Scientist: A phenylalanine sits in a loop just past the end of a helix, among leucines and polar side chains. It marks our site on a HIT family protein from Bacilli.

The target sequence is MRRRERNEMKKCIFCNEIHAEHILMETFHFQVVLDIEPIQQGHLLIMTKNHLRHIAELSEEQLLELGQLEQRLIGIIEHNFDVLGVTIAQNNGNAMDPAAHFHVHVIPRYYRRWFLE

The starting minibinder, 85 residues long, is MTAMRRYNRLYRRLRARGFSPREALEAIYEESEELDRRGDYDAAFAVVVLYMAMVQASGYSPRDLEPDMRRVAREAFRRAQEEDR

In silico complex, binder last:
Amino acid sequence: MRRRERNEMKKCIFCNEIHAEHILMETFHFQVVLDIEPIQQGHLLIMTKNHLRHIAELSEEQLLELGQLEQRLIGIIEHNFDVLGVTIAQNNGNAMDPAAHFHVHVIPRYYRRWFLE
Amino acid sequence: MTAMRRYNRLYRRLRARGFSPREALEAIYEESEELDRRGDYDAAFAVVVLYMAMVQASGYSPRDLEPDMRRVAREAFRRAQEEDR
Repeated sequence: MRRRERNEMKKCIFCNEIHAEHILMETFHFQVVLDIEPIQQGHLLIMTKNHLRHIAELSEEQLLELGQLEQRLIGIIEHNFDVLGVTIAQNNGNAMDPAAHFHVHVIPRYYRRWFLE
Repeated sequence: MTAMRRYNRLYRRLRARGFSPREALEAIYEESEELDRRGDYDAAFAVVVLYMAMVQASGYSPRDLEPDMRRVAREAFRRAQEEDR
């Protein structure tokens, strides 16, 4: 790995600032954490362990693993939370925060009950 | 009953007994550790997600709870479990 790439990885928040107590689940290529600026309660991030910047950089093995992890997280959320469903979203390229690396948002979608919540 | 409903009820009950928000939240985290020890990993994961979401909603950081706070929360949880019996 070239010196410049190593220095750029040292500045990535996802490479350097994820603490072990915030990792909720880990697979071979991915880690799951809670989003620090959640859209909804229980908003999770699935992120690559490697510093990748675009879905096109994922191997077929990584793509399959990501899909399986999404299936499992959606199932857990739907079984344990009072949700309508789950939104999966990802930013690629320049839409992604330059201080981050590849990650997928997992967003619980709750029923709207204006008089009970 | 979903985990969300169960642990929201536990939180409210502990608060009604005079435990602080931090103490009530730590009791919920302790339940996740017990589920993990028993091998109920999906349930443990769901409870941890709920815990962290509740901590965010309360304005606390989950990162650096003091050891004494964790022990106090664990004891509060055990008392609440005993009363639910």

Colleague: That residue is the target's Phe81. Every structure and outcome here is predicted by a model, and none is measured. Each step changes the binder and is compared with the parent sequence, the best design so far.

Scientist: What does M4W/A46N do?

Colleague: It ranks far lower. In helix 1, Met4 lies against target Phe81 and Tyr110, while Ala46 in helix 3 touches target Asn80. Larger side chains may crowd this area, but the variant has no reliable pose to show it.

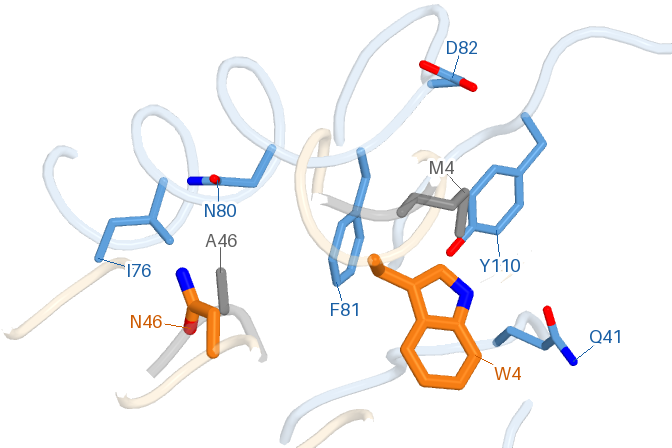
M4W/A46N laid onto the parent's pose near target Asn80, Phe81 and Tyr110, with old side chains gray, new ones orange and target residues blue. Here and below, any dashes link polar atoms that lie close in one sampled model; some don't hold up in repeat predictions, and the text doesn't count them.

Scientist: And Q56Y/R63H?

Colleague: The ranking holds level. In helix 3, Tyr56 keeps target Leu34 and adds Ile36, but loses the glutamine's hydrogen bond to the Asp35 backbone. Loop residue 63 leaves target His19 and only grazes Glu21 as the pose shifts. Gains and losses may cancel.

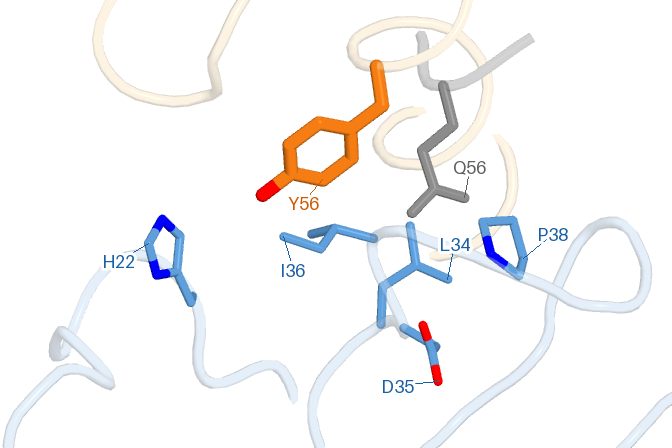
Q56Y beside target Leu34, Asp35 and Ile36.

Scientist: How about A53G/R63S?

Colleague: It comes out about even. Glycine in helix 3 gives up alanine's contact with target Gln41, and Ser63 gives up His19. The binder shifts, bringing Met4 against Gln41, so neither old contact looks essential.

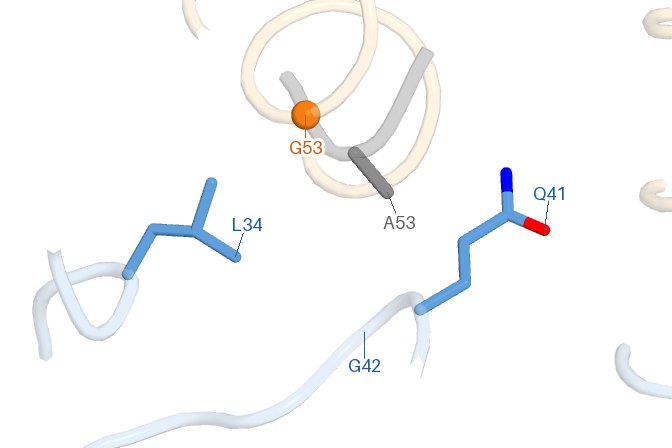
A53G near target Leu34, Gln41 and Gly42.

Scientist: What happens with T2S/D42M/F45V?

Colleague: It falls far behind in the prediction, with no dependable pose. Thr2, near the binder's N-terminus, hydrogen-bonds to target Asp82. In helix 3, Asp42 pairs with target Arg72, and Phe45 covers Leu24, Met25, Leu44, Leu73 and Ile76. Valine probably underfills that hydrophobic patch, though the other changes could contribute.

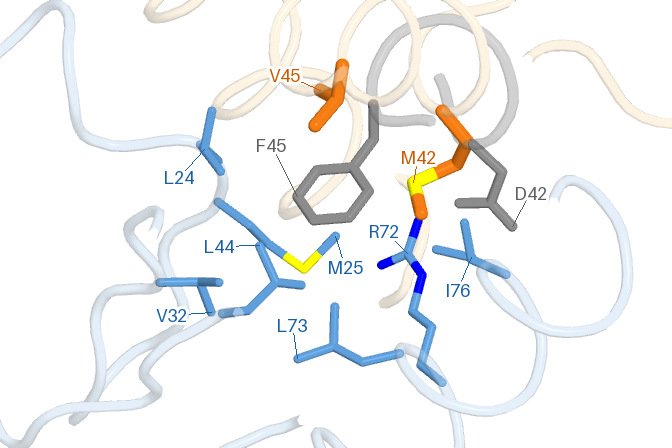
F45V and D42M laid onto the parent's pose, by target Met25, Arg72, Leu73 and Ile76.

Scientist: What about D36V/V49I?

Colleague: Predicted affinity is essentially unchanged. Position 36, in helix 2, makes no lasting target contact either way. Ile49 in helix 3 meets target Leu44 and Phe81 as valine does, so a slightly larger hydrophobic group seems tolerated.

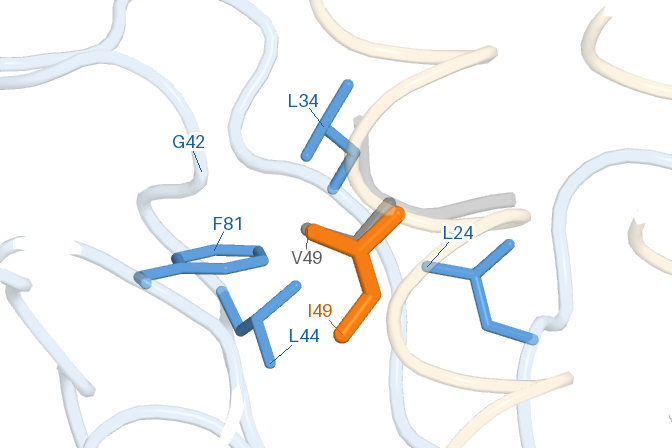
V49I beside target Leu44 and Phe81.

Scientist: Where does A3Y/M52D/P62Y land?

Colleague: It ranks lower, and its placement is uncertain. Ala3 in helix 1 shares a backbone hydrogen bond with target Asn80, and loop residue Pro62 brushes His22. Met52 in helix 3 rests on target Leu34, where aspartate's charge could be costly, but no change is isolated.

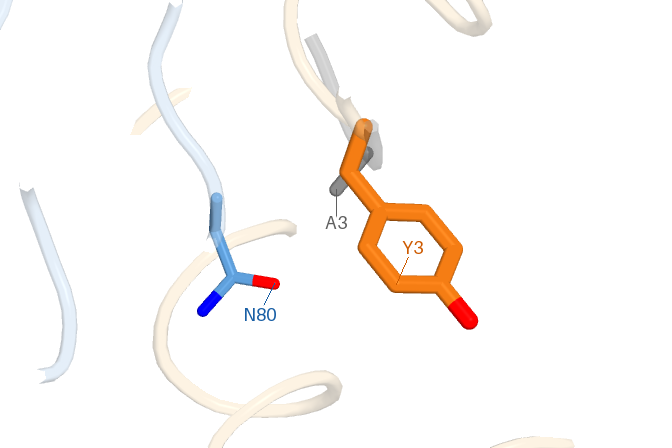
A3Y next to target Asn80.

Scientist: And V49K/M52W?

Colleague: That is expected to reduce affinity sharply. Val49 faces target Leu44 and Phe81, which offer lysine no opposite charge, and tryptophan may be too bulky beside Leu34. Without a trustworthy pose, both explanations are inferences.

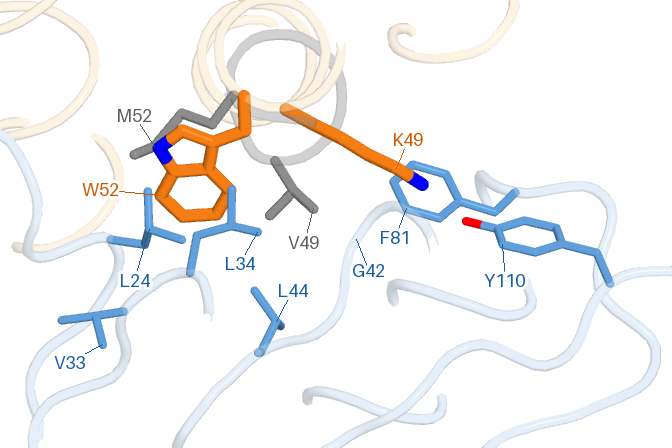
V49K/M52W laid onto the parent's pose near target Leu34, Leu44 and Phe81.

Scientist: How does F45Y/A46L fare?

Colleague: It comes out behind, and the model cannot place it confidently. Tyrosine brings a hydroxyl to the target's hydrophobic patch, and leucine adds bulk where Ala46 meets target Asn80. Either might disturb the fit.

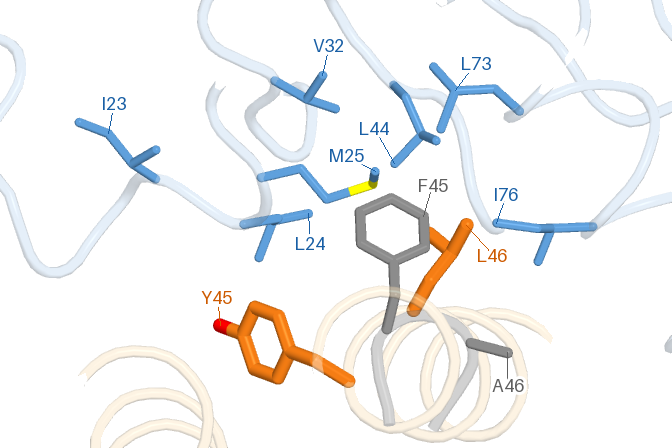
F45Y/A46L by target Leu24, Met25, Leu73 and Ile76.

Scientist: What does M4Q/R63H give?

Colleague: It ranks higher and becomes the parent sequence. Gln4 keeps methionine's contacts and adds hydrogen bonds to target Gln41, Tyr110 and the Asp82 backbone, so an amide seems to suit Phe81's polar surroundings. The pose shifts, and His63 hydrogen-bonds to target Glu21. R63H appeared earlier in a level step, which hints at Gln4 without isolating it.

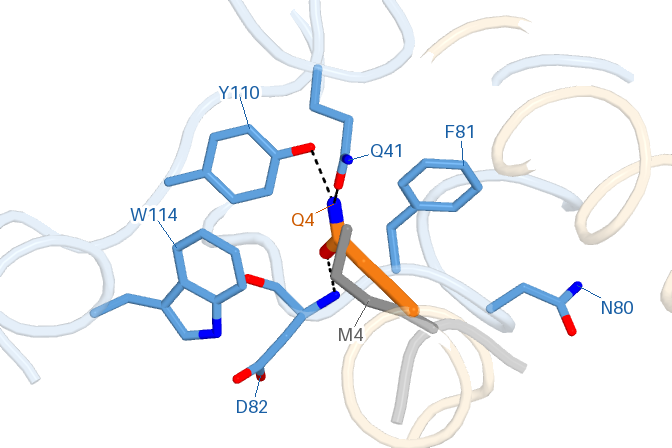
M4Q among target Gln41, Phe81, Asp82 and Tyr110.

Scientist: What about L50K/R70L?

Colleague: The prediction puts it far behind, without a credible pose. Leu50 in helix 3 touches target Gln41 and Phe81, where a charge may be unwelcome. Arg70 in helix 4 hydrogen-bonds to the backbone of target Glu21, which leucine's side chain cannot do.

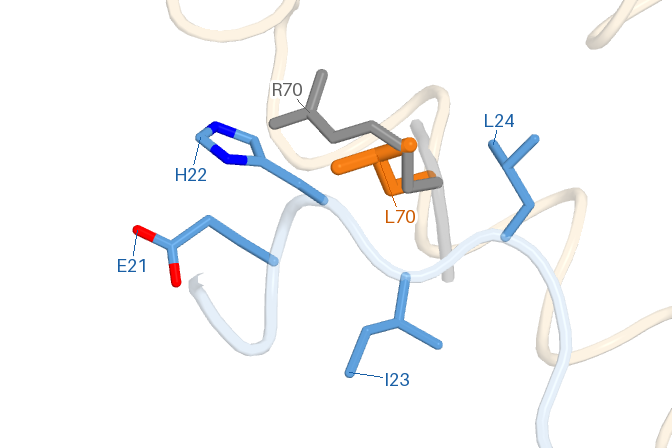
R70L near target Glu21 and His22.

Scientist: And D42E/M52A/A53S?

Colleague: This is expected to enhance affinity greatly, and all three changes carry forward. The longer Glu42 stays on target Ile76 but trades the Arg72 salt bridge for hydrogen bonds to His79 and Asn80. Ala52 touches target Leu34, whereas methionine had moved to Leu24. Ser53 turns a glancing contact into a hydrogen bond with the target's Gly42 backbone. Small side chains may let helix 3 settle closer, though the credit cannot be divided.

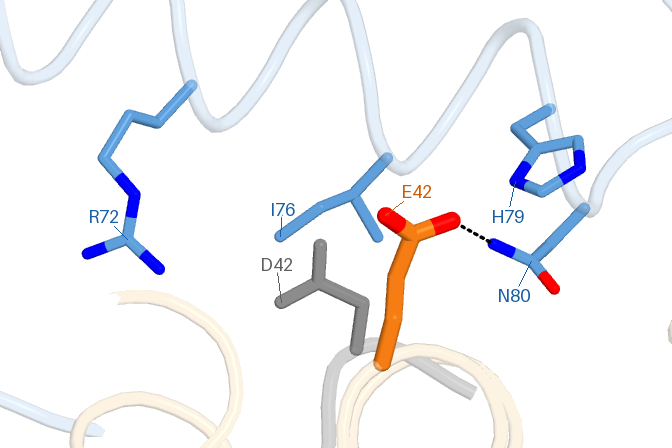
D42E with target Arg72, Ile76, His79 and Asn80.

Scientist: How does T2S/Q4E/F77L compare?

Colleague: It ranks much lower. Ser2 hydrogen-bonds to target Asp82 but loses threonine's packing. Glu4 loses the bond to target Gln41 and puts a negative charge near Asp82. In helix 4, Phe77 covers target Met25, Leu69, Arg72, Leu73 and Ile76, while leucine keeps no stable contact. Repulsion and lost packing probably both matter.

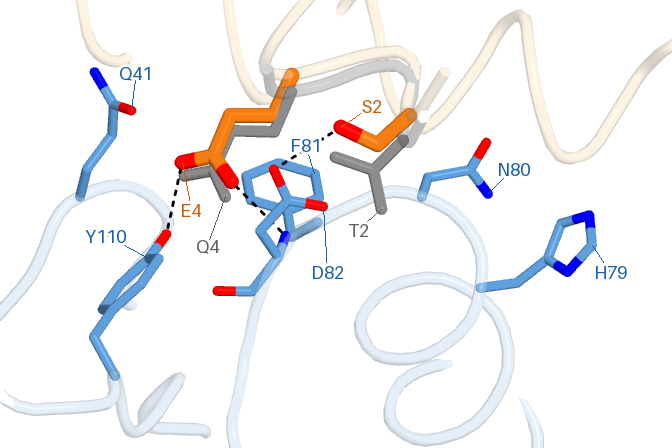
Q4E and T2S near target Gln41, Asp82 and Tyr110.

Scientist: What of A43K/H63I?

Colleague: Affinity is expected to drop. Position 43 in helix 3 only skims target Asn80 with either side chain, and Ile63 touches Glu21 as histidine does. Elsewhere, binder Phe77 and Gln81 lose hydrogen bonds to target Arg72, while Asp84 gains a salt bridge to it. The contacts give no clear explanation.

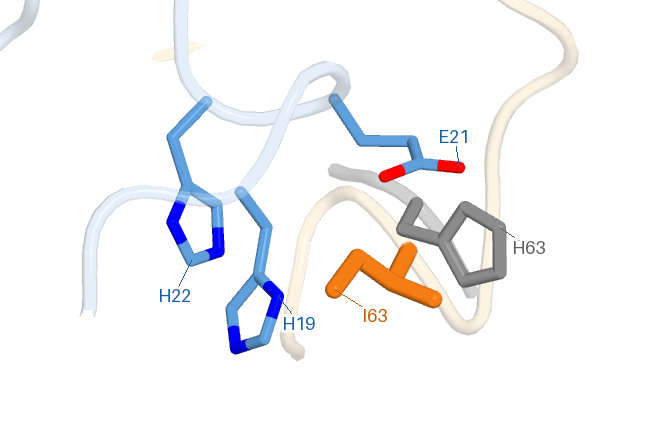
H63I near target His19, Glu21 and His22.

Scientist: And Q4N/E42W/Q56W?

Colleague: It comes out well behind in the prediction. The shorter Asn4 loses the bonds to target Gln41 and Tyr110. Trp42 rests on Arg72 and Ile76 without bonding to His79 or Asn80, and Trp56 drops the bonds to the Asp35 and Ile36 backbone. Added bulk apparently cannot repay all those hydrogen bonds.

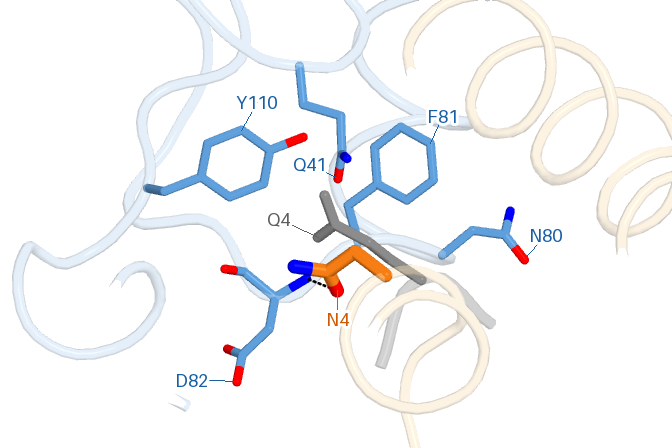
Q4N by target Gln41, Phe81, Asp82 and Tyr110.

Scientist: Where does F45Y/Q56S/A80V fall?

Colleague: Far lower in the ranking. Tyr45 retains the hydrophobic patch and bonds to the target's Leu24 backbone, so its hydroxyl can find a partner. Ser56, however, seems too short for glutamine's bonds to target Asp35 and Ile36. Val80 in helix 4 newly touches target Arg72, which loses its bonds to binder Phe77 and Gln81. No single cause is established.

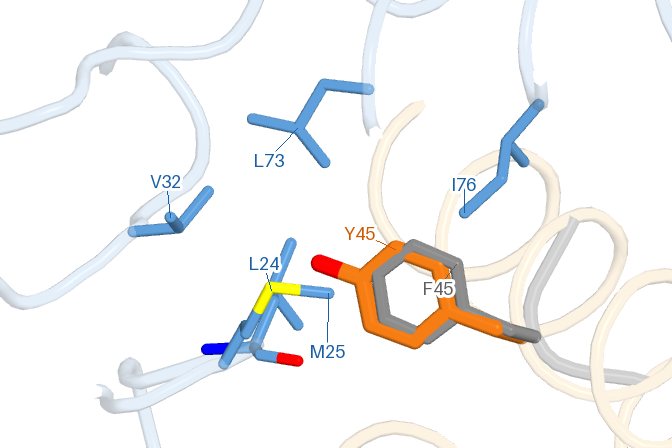
F45Y against target Leu24, Met25, Leu73 and Ile76.

Scientist: What does R74S/Q81E do?

Colleague: It comes out ahead and becomes the parent sequence. Both positions are in helix 4. Ser74 stays on target Met25 and replaces arginine's salt bridge to Glu26 with a hydrogen bond to the Leu24 backbone. Glu81 loses glutamine's bond to target Arg72, which now pairs with binder Asp84. Serine may fit the target's strand better, but the changes are not separated.

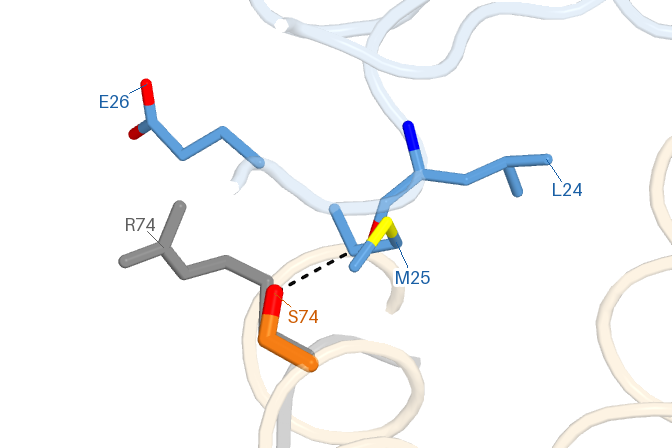
R74S beside target Leu24, Met25 and Glu26.

Scientist: And A3T/F45W/P62T?

Colleague: It ranks about the same, so the parent sequence stays. Thr3 adds a hydrogen bond to target Asn80, and Thr62 touches His22 as proline does. Trp45 covers the patch and bonds to the target's Leu24 backbone, but Ser74 loses its bond there and His63 loses its bond to Glu21. These exchanges may balance.

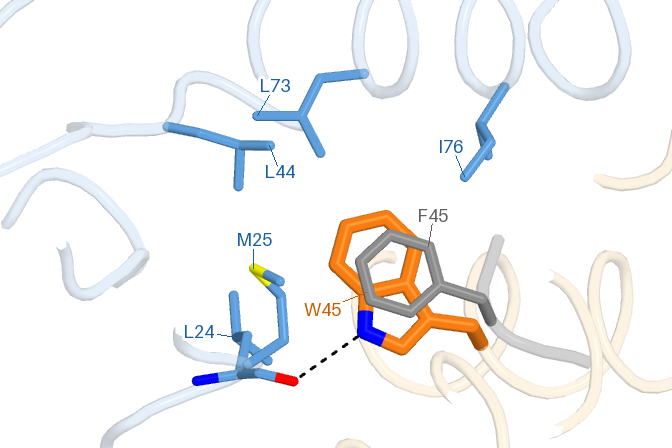
F45W among target Leu24, Met25, Leu73 and Ile76.

Scientist: Which design is best overall?

Colleague: The one carrying M4Q/D42E/M52A/A53S/R63H/R74S/Q81E. It ranks far higher than the start, with a confidently predicted interface.

Its sequence is MTAQRRYNRLYRRLRARGFSPREALEAIYEESEELDRRGDYEAAFAVVVLYASMVQASGYSPHDLEPDMRRVASEAFRRAEEEDR

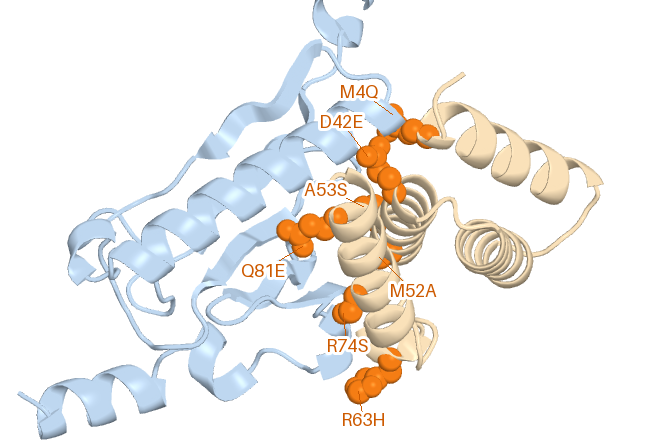
The final complex, with the target pale blue, the binder pale orange and side chains that differ from the start as orange spheres.

Scientist: So what does this target want from a binder?

Colleague: The predictions favor aromatic rings at binder positions 45 and 77, over the patch around target Met25 and Ile76. Phenylalanine serves at both, and tryptophan is tolerated at 45. Near target Phe81, they favor hydrophobic residues at 49 and 50, with alanine at 46 and 52.

Around that core, they favor polar groups of suitable reach: Gln4 for target Gln41 and Tyr110, Glu42 for His79 and Asn80, and His63 for Glu21. Ser53, Gln56 and Ser74 each bond to the target's backbone.

Since the changes come in groups, the cautions are inferences. The predictions disfavor charges at 49, 50 and 52, an acid at 4 beside target Asp82, extra bulk at 46, and shrinking either aromatic anchor.